The target is a methyltransferase small domain-containing protein from Endopterygota, possibly one domain of a longer chain: MEELKNAAYFTEYEDLEVHEIMLRDRPRQEAYKNAIMNNTSLFRDKVVMDVGAGTGILSVFCAKAGAKLVYAVEASNLAKVALSVIEENNLTSIVKVCLIL

The starting binder is a nanobody, numbered sequentially rather than by an antibody scheme: EVQLQASGGGLVQAGGSLRLSCAASGRTYSVASSAWFRQAPGKEREFVTAIIWIGGSTSYTDSVKGRFTISRDNAKNTVYLEMNSLKPEDTAVYYCATARIVVIPESRSEAEYHYWGQGTQVTVSS

Computed backbone of the complex, before any changes:
């Protein structure tokens, strides 16, 4: 898998766009967030693969739940969003964005 | 949203065979793993088997190893459960489930799976 460098594709302009994407996607993500955070023992010390990661927010929750490695697989332009989200959460050592499997 | 349709159940005598199907529709590109669970009358739902679509890695609960085989057909977005040498203890409603988030090694917990089919009844007579 090829990893994208965090922040390599973002400017101040794109930071505003990332905020808008996260706000629009929030209702859909809350149910998945709760499923992860209510079951953190399922993720602790596991390798996790998040297929169709989108903005990467579920990958972030998997890492916060204790996963030792998370592959955030996203082939679309949302991979750039995911890189920014992962960097803003200080999780680049755990969450790796992958364009393909 | 992924929608799952399980089928292929029925009544079979002990020693017989059945093939269950679980067809996925909707946002199938986000399906990363599939599993079968079963619930016998008066019991909690239990893990039977799972397959990770990438690479095809499989796992089985001990009571079905060597008798059941999970497989997938990516072109049809369908997962199969081939059940051989059926025993009365295999009588249950069988549910298929999928997840876009794969945990390795698998937890075998229902909480790992996000989308569920309605189930198909398997009855094994003695």
């Amino acid at each position: 898998m090829e990893e994208l460098k965090n922040a390599a594709y973002f400017t101040e302009y794109e930071d505003l766009e990332v905020h808008e994407i996260m706000l629009r996607d929030r209702p859909r993500q809350e149910a998945y967030k709760n499923a992860i955070m209510n079951n953190t023992s399922l993720f602790r010390d596991k390798v996790v693969m998040d297929v169709g990661a989108g903005t990467g927010i579920l990958s972030v929750f998997c890492a916060k739940a204790g996963a030792k490695l998370v592959y955030a697989v996203e082939a679309s332009n949302l991979a750039k969003v995911a890189l920014s989200v992962i960097e803003e959460n200080n999780l680049t050592s755990i969450v790796k964005v992958c364009l393909i499997l | 949203e992924v929608q799952l349709q399980a089928s292929g159940g029925g009544l079979v005598q002990a020693g017989g065979s059945l093939r269950l199907s679980c067809a996925a529709s909707g946002r199938t590109y986000s399906v990363a793993s599939s599993a079968w669970f079963r619930q016998a009358p008066g019991k909690e739902r239990e893990f039977v088997t799972a397959i990770i679509w990438i690479g095809g890695s499989t796992s089985y609960t001990d009571s079905v190893k060597g008798r059941f085989t999970i497989s997938r057909d990516n072109a049809k977005n369908t997962v199969y459960l081939e059940m051989n040498s059926l025993k009365p203890e295999d009588t249950a409603v069988y549910y298929c489930a999928t997840a876009r988030i794969v945990v390795i090694p698998e937890s075998r917990s229902e909480a790992e799976y996000h989308y569920w089919g309605q189930g198909t009844q398997v009855t094994v007579s003695s």

The site centres on a target strand running from Val47 to Val51, with the loop residue Lys46 just before it. Nearby helices contribute Arg28, Tyr32, Leu42, Phe43, Leu58 and Cys62, and Tyr71 lies on another strand. The nanobody lays its CDR3 alongside the central strand, with backbone hydrogen bonds pairing its Arg100, Val102 and Ile104 with the target's Val51, Met49 and Val47, respectively. From CDR1, Ala32 touches the target's Val51, and from CDR2, Ile54 reaches the target's Leu101.

Every structure and every effect on binding described here comes from computation, not from an experiment.

## Mutant 1: Ser107Lys

Replacing Ser107 in CDR3 with lysine makes the modelled interface deteriorate sharply. The serine only grazes the target's Leu42 and Lys46, and with lysine there the nanobody cannot be placed reliably. A long, positive side chain may be unwelcome so near Lys46, though there is no dependable structure to confirm it. The starting design remains the running best.

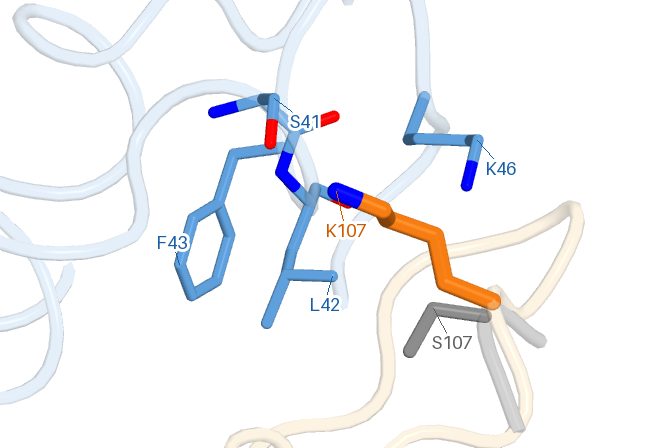
Ser107Lys overlaid on the earlier pose near Leu42, Phe43 and Lys46, with the old side chain in gray, the new one in orange and target residues in blue. These views use one predicted model apiece and draw its polar contacts as dashes; the description keeps to bonds found in a majority of the models.

## Mutant 2: Ile104Pro

Ile104Pro, also in CDR3, is predicted to impair binding severely. Ile104 rests against the target's Val47 and pairs with it backbone to backbone, whereas the mutant has no trustworthy binding mode. Proline has no amide hydrogen to donate and fits poorly within a regular strand, so it probably disrupts the pairing.

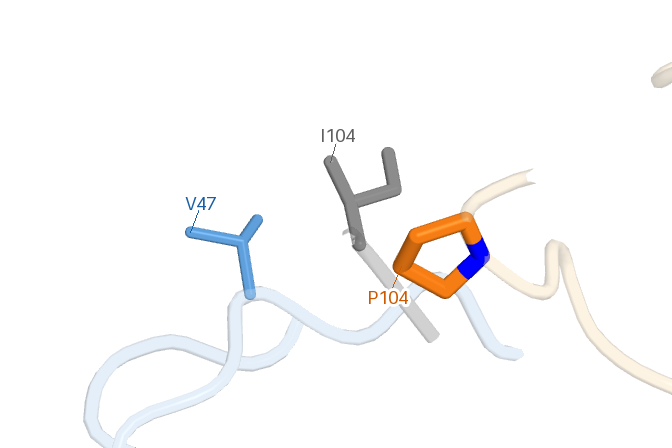
Ile104Pro overlaid on the earlier pose, beside the target's Val47.

## Mutant 3: Val102Trp

With Val102Trp, the nanobody is a far poorer predicted binder. Val102 sits in the middle of the paired stretch of CDR3, touching the target's Met49 and hydrogen-bonding to its backbone. The tryptophan version finds no convincing position on the target. Its large, rigid ring system may not fit while the two backbones stay close enough to pair.

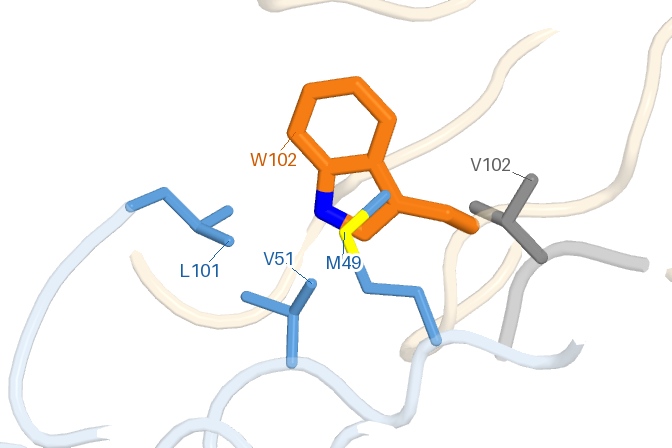
Val102Trp overlaid on the earlier pose, with the target's Met49, Val51 and Leu101.

## Mutant 4: Ile101Asn

Ile101Asn is predicted to be very harmful. Side chains alternate along a strand, so Ile101 points away from its neighbour Val102 and lies against the target's Asp50, Leu58 and Cys62. With asparagine, the placement of the nanobody becomes uncertain. The likely cost is putting a polar amide into a largely nonpolar hollow that cannot satisfy its hydrogen bonds.

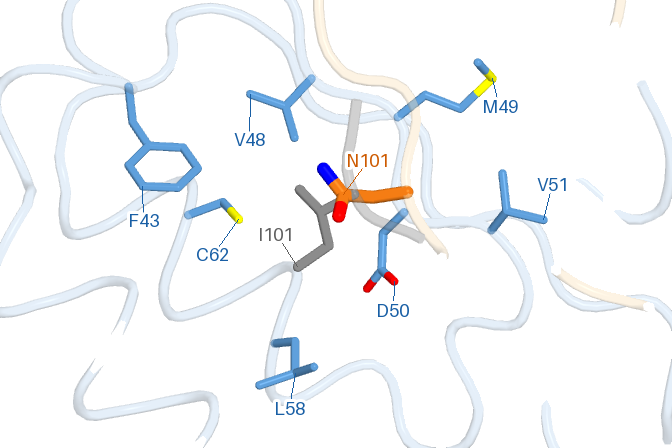
Ile101Asn overlaid on the earlier pose, among target residues including Asp50, Leu58 and Cys62.

## Mutant 5: Val102Ile

The modelled interface improves with Val102Ile. Like valine, isoleucine touches the target's Met49 and keeps the backbone pairing with it. It preserves the branched shape that suits a strand while adding one carbon, which may give a snugger fit without the bulk of tryptophan.

The surroundings shift too. The binder's Arg100 and Ile101 gain contact with the target's Tyr32, while hydrogen bonds from Arg100 to Gly52, Pro105 to Lys46 and Tyr115 to Tyr32 disappear. This mutant becomes the running best, and Ile102 is carried forward.

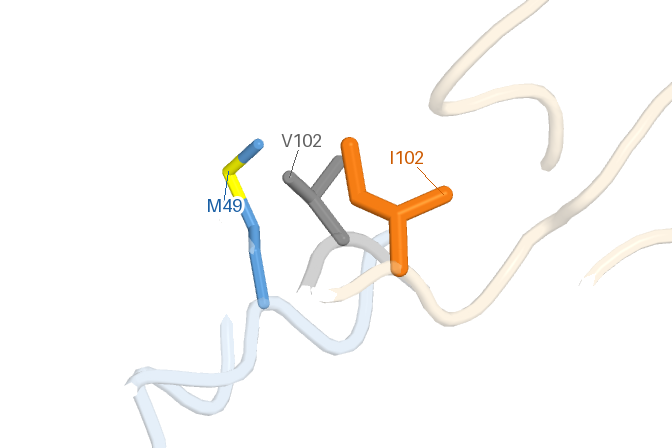
Val102Ile beside the target's Met49.

## Mutant 6: Ala32Gln, Ala111Glu and His114Asp

Combining Ala32Gln in CDR1 with Ala111Glu and His114Asp in CDR3 gives a much poorer predicted binder. In the running best, Ala32 touches the target's Val51, Ala111 its Asn39, and His114 its Ala31 and Tyr32. No reliable complex emerges for the mutant. Larger polar residues could crowd the alanine sites, and aspartate gives up the histidine ring, but the blame cannot be assigned to any one replacement.

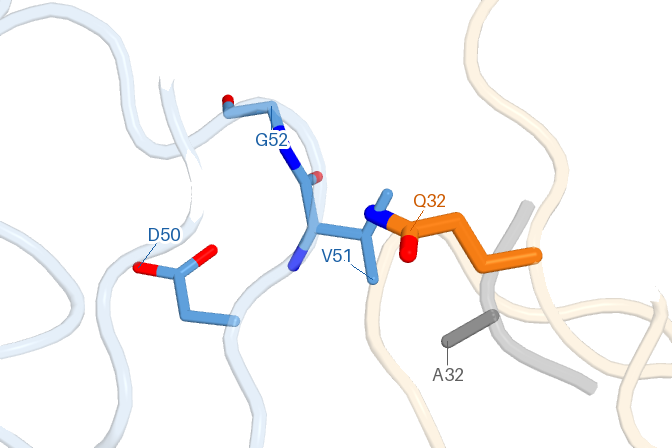
Ala32Gln overlaid on the earlier pose, near the target's Asp50, Val51 and Gly52.

## Mutant 7: Ile104Leu

Ile104Leu is predicted to impair binding greatly. In the running best, Ile104 pairs with the target's Val47 and nestles among Val47, Met49 and Tyr71. The leucine version cannot be positioned with confidence, even though the two residues are isomers. Leucine branches one carbon farther from the backbone, so this position may depend on isoleucine's particular shape and its stronger preference for strands.

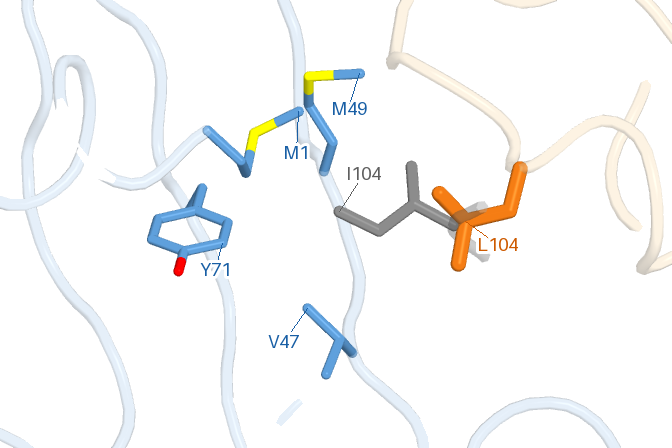
Ile104Leu overlaid on the earlier pose, near the target's Val47, Met49 and Tyr71.

## Mutant 8: Arg100Thr

The modelled interface deteriorates badly with Arg100Thr. At this end of the paired stretch, Arg100 forms a salt bridge with the target's Asp50, lies against Tyr32 and Val51, and makes hydrogen bonds to both. The mutant has no dependable pose. Threonine is short and uncharged, and in this background the loop may have nothing to make up for the arginine's contacts.

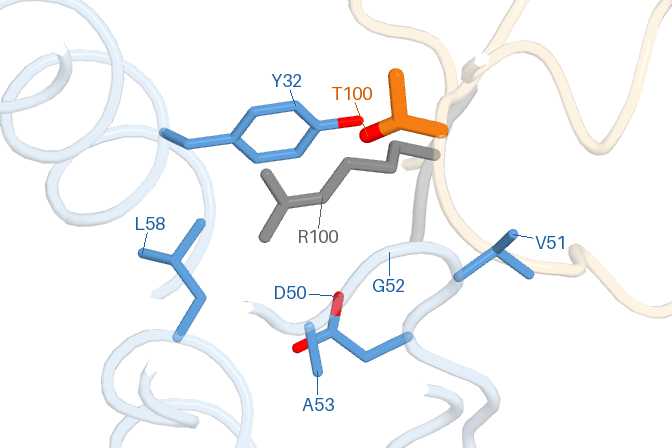
Arg100Thr overlaid on the earlier pose, near the target's Tyr32, Asp50 and Val51.

## Mutant 9: Gly55Leu

Gly55Leu, in CDR2, is predicted to be helpful. The glycine has no consistent contact with the target, whereas leucine reaches Met49, plausibly bringing useful nonpolar cover to that side chain from a second loop.

In CDR3, Glu112 gains contact with the target's Leu42 as Ser109 loses it. Ile102 no longer rests its side chain on Met49, and Ala111 leaves Asn39. Leu55 joins Ile102 in the new running best.

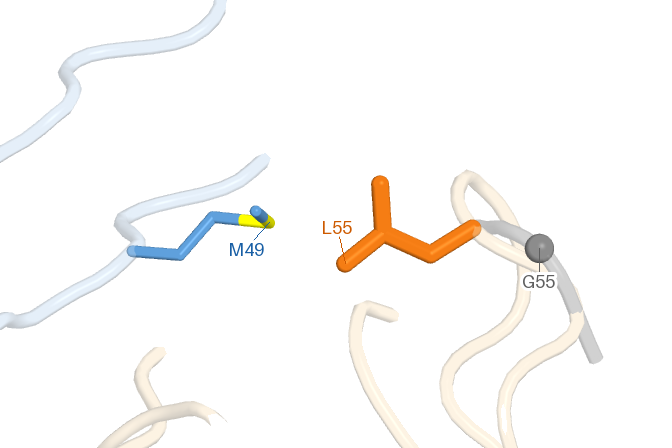
Gly55Leu beside the target's Met49.

## Mutant 10: Pro105Glu

Pro105Glu yields a poorer predicted binder. Pro105, just past the paired stretch of CDR3, has no steady target contact in the running best. Glutamate merely brushes the target's Lys46, Val47 and Lys68, forming no salt bridge with either lysine, and the binder's Ile54 loses touch with the target's Ile100. The proline may help hold the loop's shape, a role that faint new contacts would not replace.

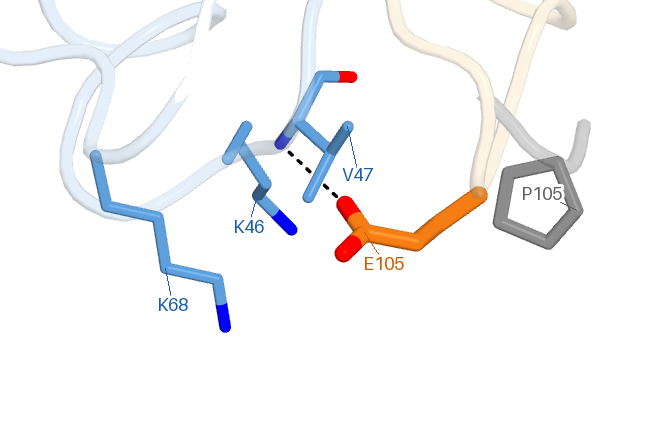
Pro105Glu near the target's Lys46, Val47 and Lys68.

## Mutant 11: Val103Phe

Val103Phe is predicted to impair binding. Val103 lies against the target's Leu42, Phe43 and Lys46, and phenylalanine keeps these contacts while extending to Val48. Farther along CDR3, however, Arg100 and Ile101 both lose their hold on the target's Tyr32. The ring seems to suit its own patch, but in this background accommodating it may shift the loop at a net cost. Val103 stays in the running best.

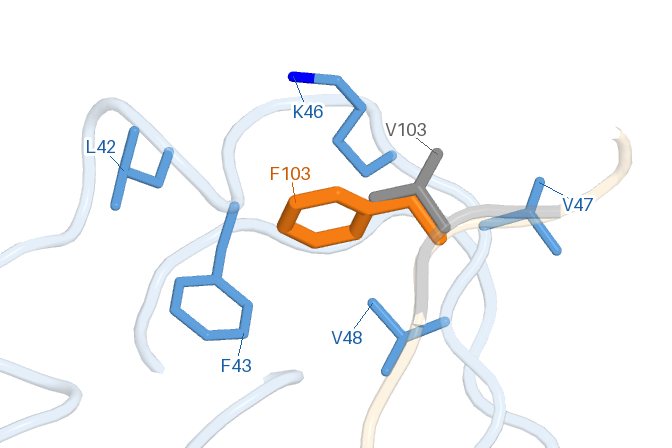
Val103Phe near the target's Leu42, Phe43, Lys46 and Val48, with the old binder overlaid on the new pose.

## Mutant 12: Ile54Phe, Val103Phe and Ile104Leu

Together, Ile54Phe, Val103Phe and Ile104Leu are predicted to be highly harmful. The original residues touch the target's Ile100, the patch around Phe43, and the patch around Val47, respectively. The mutant cannot be docked convincingly. Ile104Leu had a similar effect alone and could be enough to explain this, so little can be concluded about Phe54.

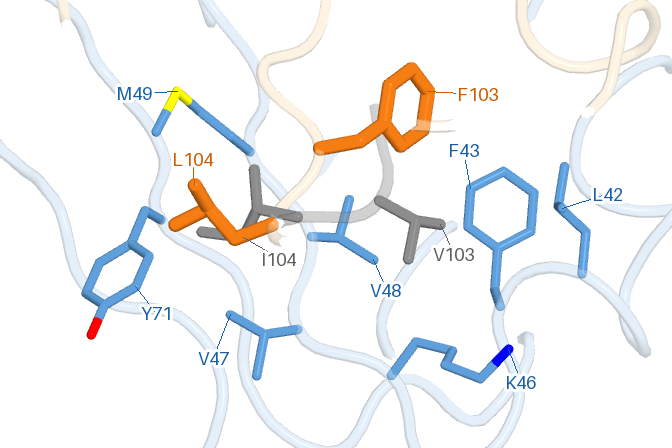
Val103Phe and Ile104Leu overlaid on the earlier pose, near the target's Phe43, Val47, Met49 and Tyr71.

## Mutant 13: Arg100Thr, Val103Phe and Glu112Leu

With Arg100Thr, Val103Phe and Glu112Leu, all in CDR3, the modelled interface improves greatly. Thr100 gives up the salt bridge to the target's Asp50 but hydrogen-bonds to Arg28, and it retains the backbone-mediated bonds to Tyr32 and Val51. Phe103 again adds Val48 to its patch. Where Glu112 touched the target's Leu42, Leu112 lies against Phe43 and hydrogen-bonds through its backbone to Tyr32.

Elsewhere, Ile102 regains its contact with Met49 and His114 settles against Arg28 and Ala31, while Ile54 loses the target's Ile100.

Arg100Thr and Val103Phe were each predicted to be harmful alone, so context evidently matters. Leu112 may help seat the loop in a way that accommodates them, but it is never tested by itself and cannot be given the credit. All three replacements enter the running best.

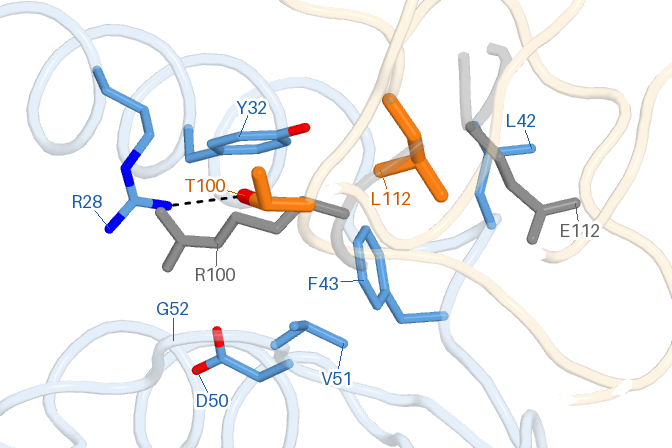
Arg100Thr and Glu112Leu among target residues including Arg28, Tyr32, Leu42, Phe43 and Asp50.

## Mutant 14: Tyr29Lys, Ile101Thr and Tyr115Thr

Tyr29Lys in CDR1, combined with Ile101Thr and Tyr115Thr in CDR3, makes a far poorer predicted binder. The nanobody adopts a different pose, in which Thr101 touches the target's Val47 and Val48 instead of the Tyr32, Asp50 and Leu58 that surround Ile101. Position 29 has no steady contact before or after, and position 115 loses only a faint one with Arg28. The smaller, more polar residue at 101 is the natural suspect, although this mutant does not isolate it.

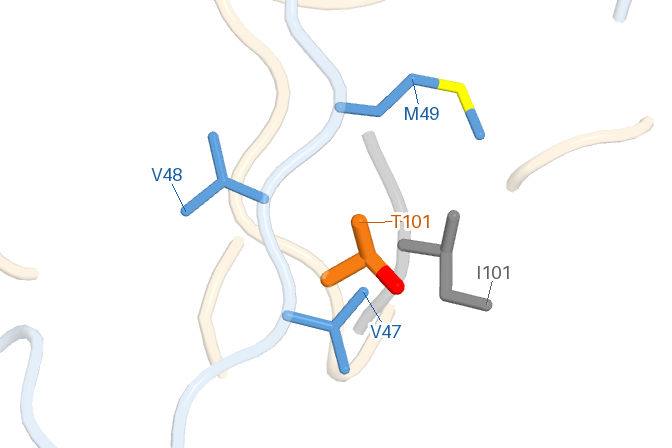
Ile101Thr near the target's Val47, Val48 and Met49, with the old binder overlaid on the new pose.

## Mutant 15: Ile101Asp

Ile101Asp causes a steep deterioration in the modelled interface. Isoleucine's fit against the target's Tyr32, Asp50 and Leu58 gives way to a complex too uncertain to interpret. Aspartate would bring a negative charge into a sheltered spot beside Asp50. Since neutral asparagine also fared badly, the loss of nonpolar packing is probably the shared problem.

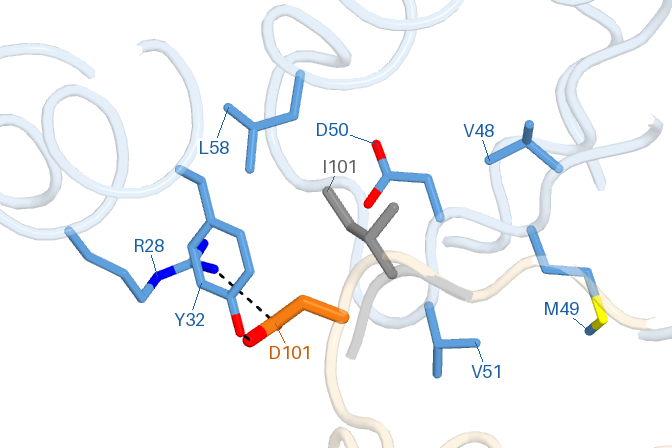
Ile101Asp among target residues including Tyr32, Asp50 and Leu58.

## Mutant 16: Phe103Asp

Phe103Asp is predicted to impair binding heavily. Aspartate stays in contact with the target's Lys46 and even forms a salt bridge with it, but it loses the phenylalanine's contacts with Leu42, Phe43 and Val48. An ion pair at the rim appears to be poor compensation for leaving this hydrophobic patch uncovered.

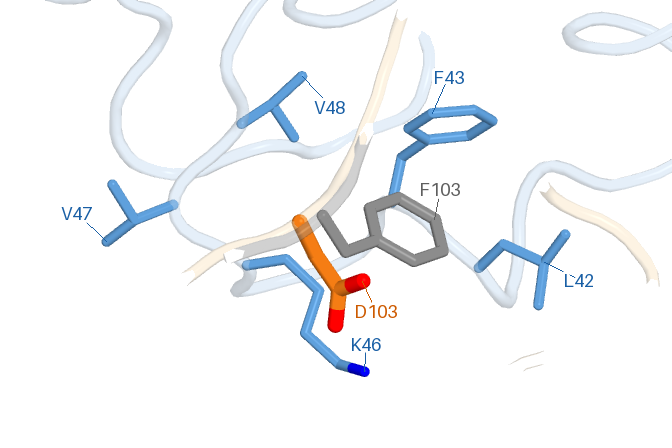
Phe103Asp near the target's Leu42, Phe43, Lys46 and Val48.

## Mutant 17: Thr100Arg

Restoring the original residue with Thr100Arg is predicted to be harmful. Arginine recovers the salt bridge with the target's Asp50, but the threonine's hydrogen bond to Arg28 is replaced by a close approach of like charges. The binder's Arg27 also ends up near Arg28. Ile101 trades Tyr32 for Cys62, and Leu112 loses its contacts with Tyr32 and Phe43.

This reversal isolates position 100. Alongside Phe103 and Leu112, threonine is favored, perhaps because it avoids the repulsion and leaves room for Leu112 to settle. The running best keeps Thr100.

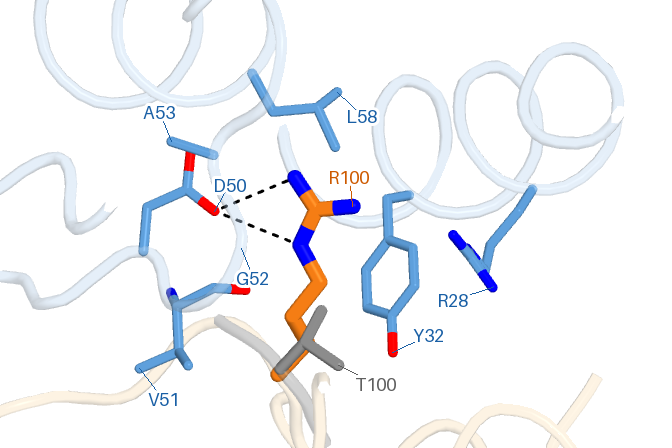
Thr100Arg near the target's Arg28, Tyr32, Asp50 and Val51.

## What this target wants

The best design overall is mutant 13, which carries Gly55Leu, Arg100Thr, Val102Ile, Val103Phe and Glu112Leu. It has a confidently modelled interface and is a far better predicted binder than the starting nanobody.

Its sequence is: EVQLQASGGGLVQAGGSLRLSCAASGRTYSVASSAWFRQAPGKEREFVTAIIWILGSTSYTDSVKGRFTISRDNAKNTVYLEMNSLKPEDTAVYYCATATIIFIPESRSEALYHYWGQGTQVTVSS

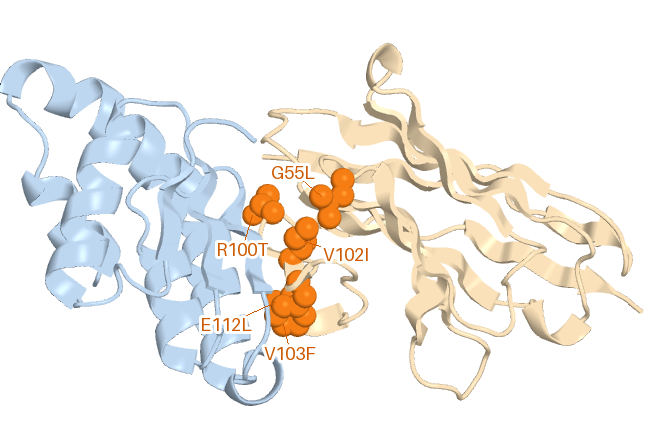
The final complex, with the target in pale blue, the binder in pale orange and side chains that differ from the start as orange spheres.

The predictions favor a binder whose CDR3 residues 100 to 104 pair with the target's Val47 to Val51 strand and cover the nonpolar surfaces on either side. Isoleucine is the preferred residue among those tried at 101, against the target's Tyr32, Asp50 and Leu58; at 102, against Met49; and at 104, against Val47, Met49 and Tyr71. Position 103 needs a hydrophobic side chain for the patch around Leu42 and Phe43.

The best combination puts Phe103 together with Thr100, which bonds to the target's Arg28, and Leu112, which touches Phe43. These are best kept as a set, since Thr100 and Phe103 each fare worse when introduced alone. Outside CDR3, leucine is favored over glycine at 55, although in the final model it is the neighbouring Ile54 that contacts Met49.

The predictions argue against polar residues at 101, tryptophan at 102, aspartate at 103, and proline or even leucine at 104. They also disfavor the charges tried at the edge of the site, Glu105 and Lys107. On this target, a well-seated strand with closely fitting hydrophobic side chains is predicted to matter more than an added salt bridge.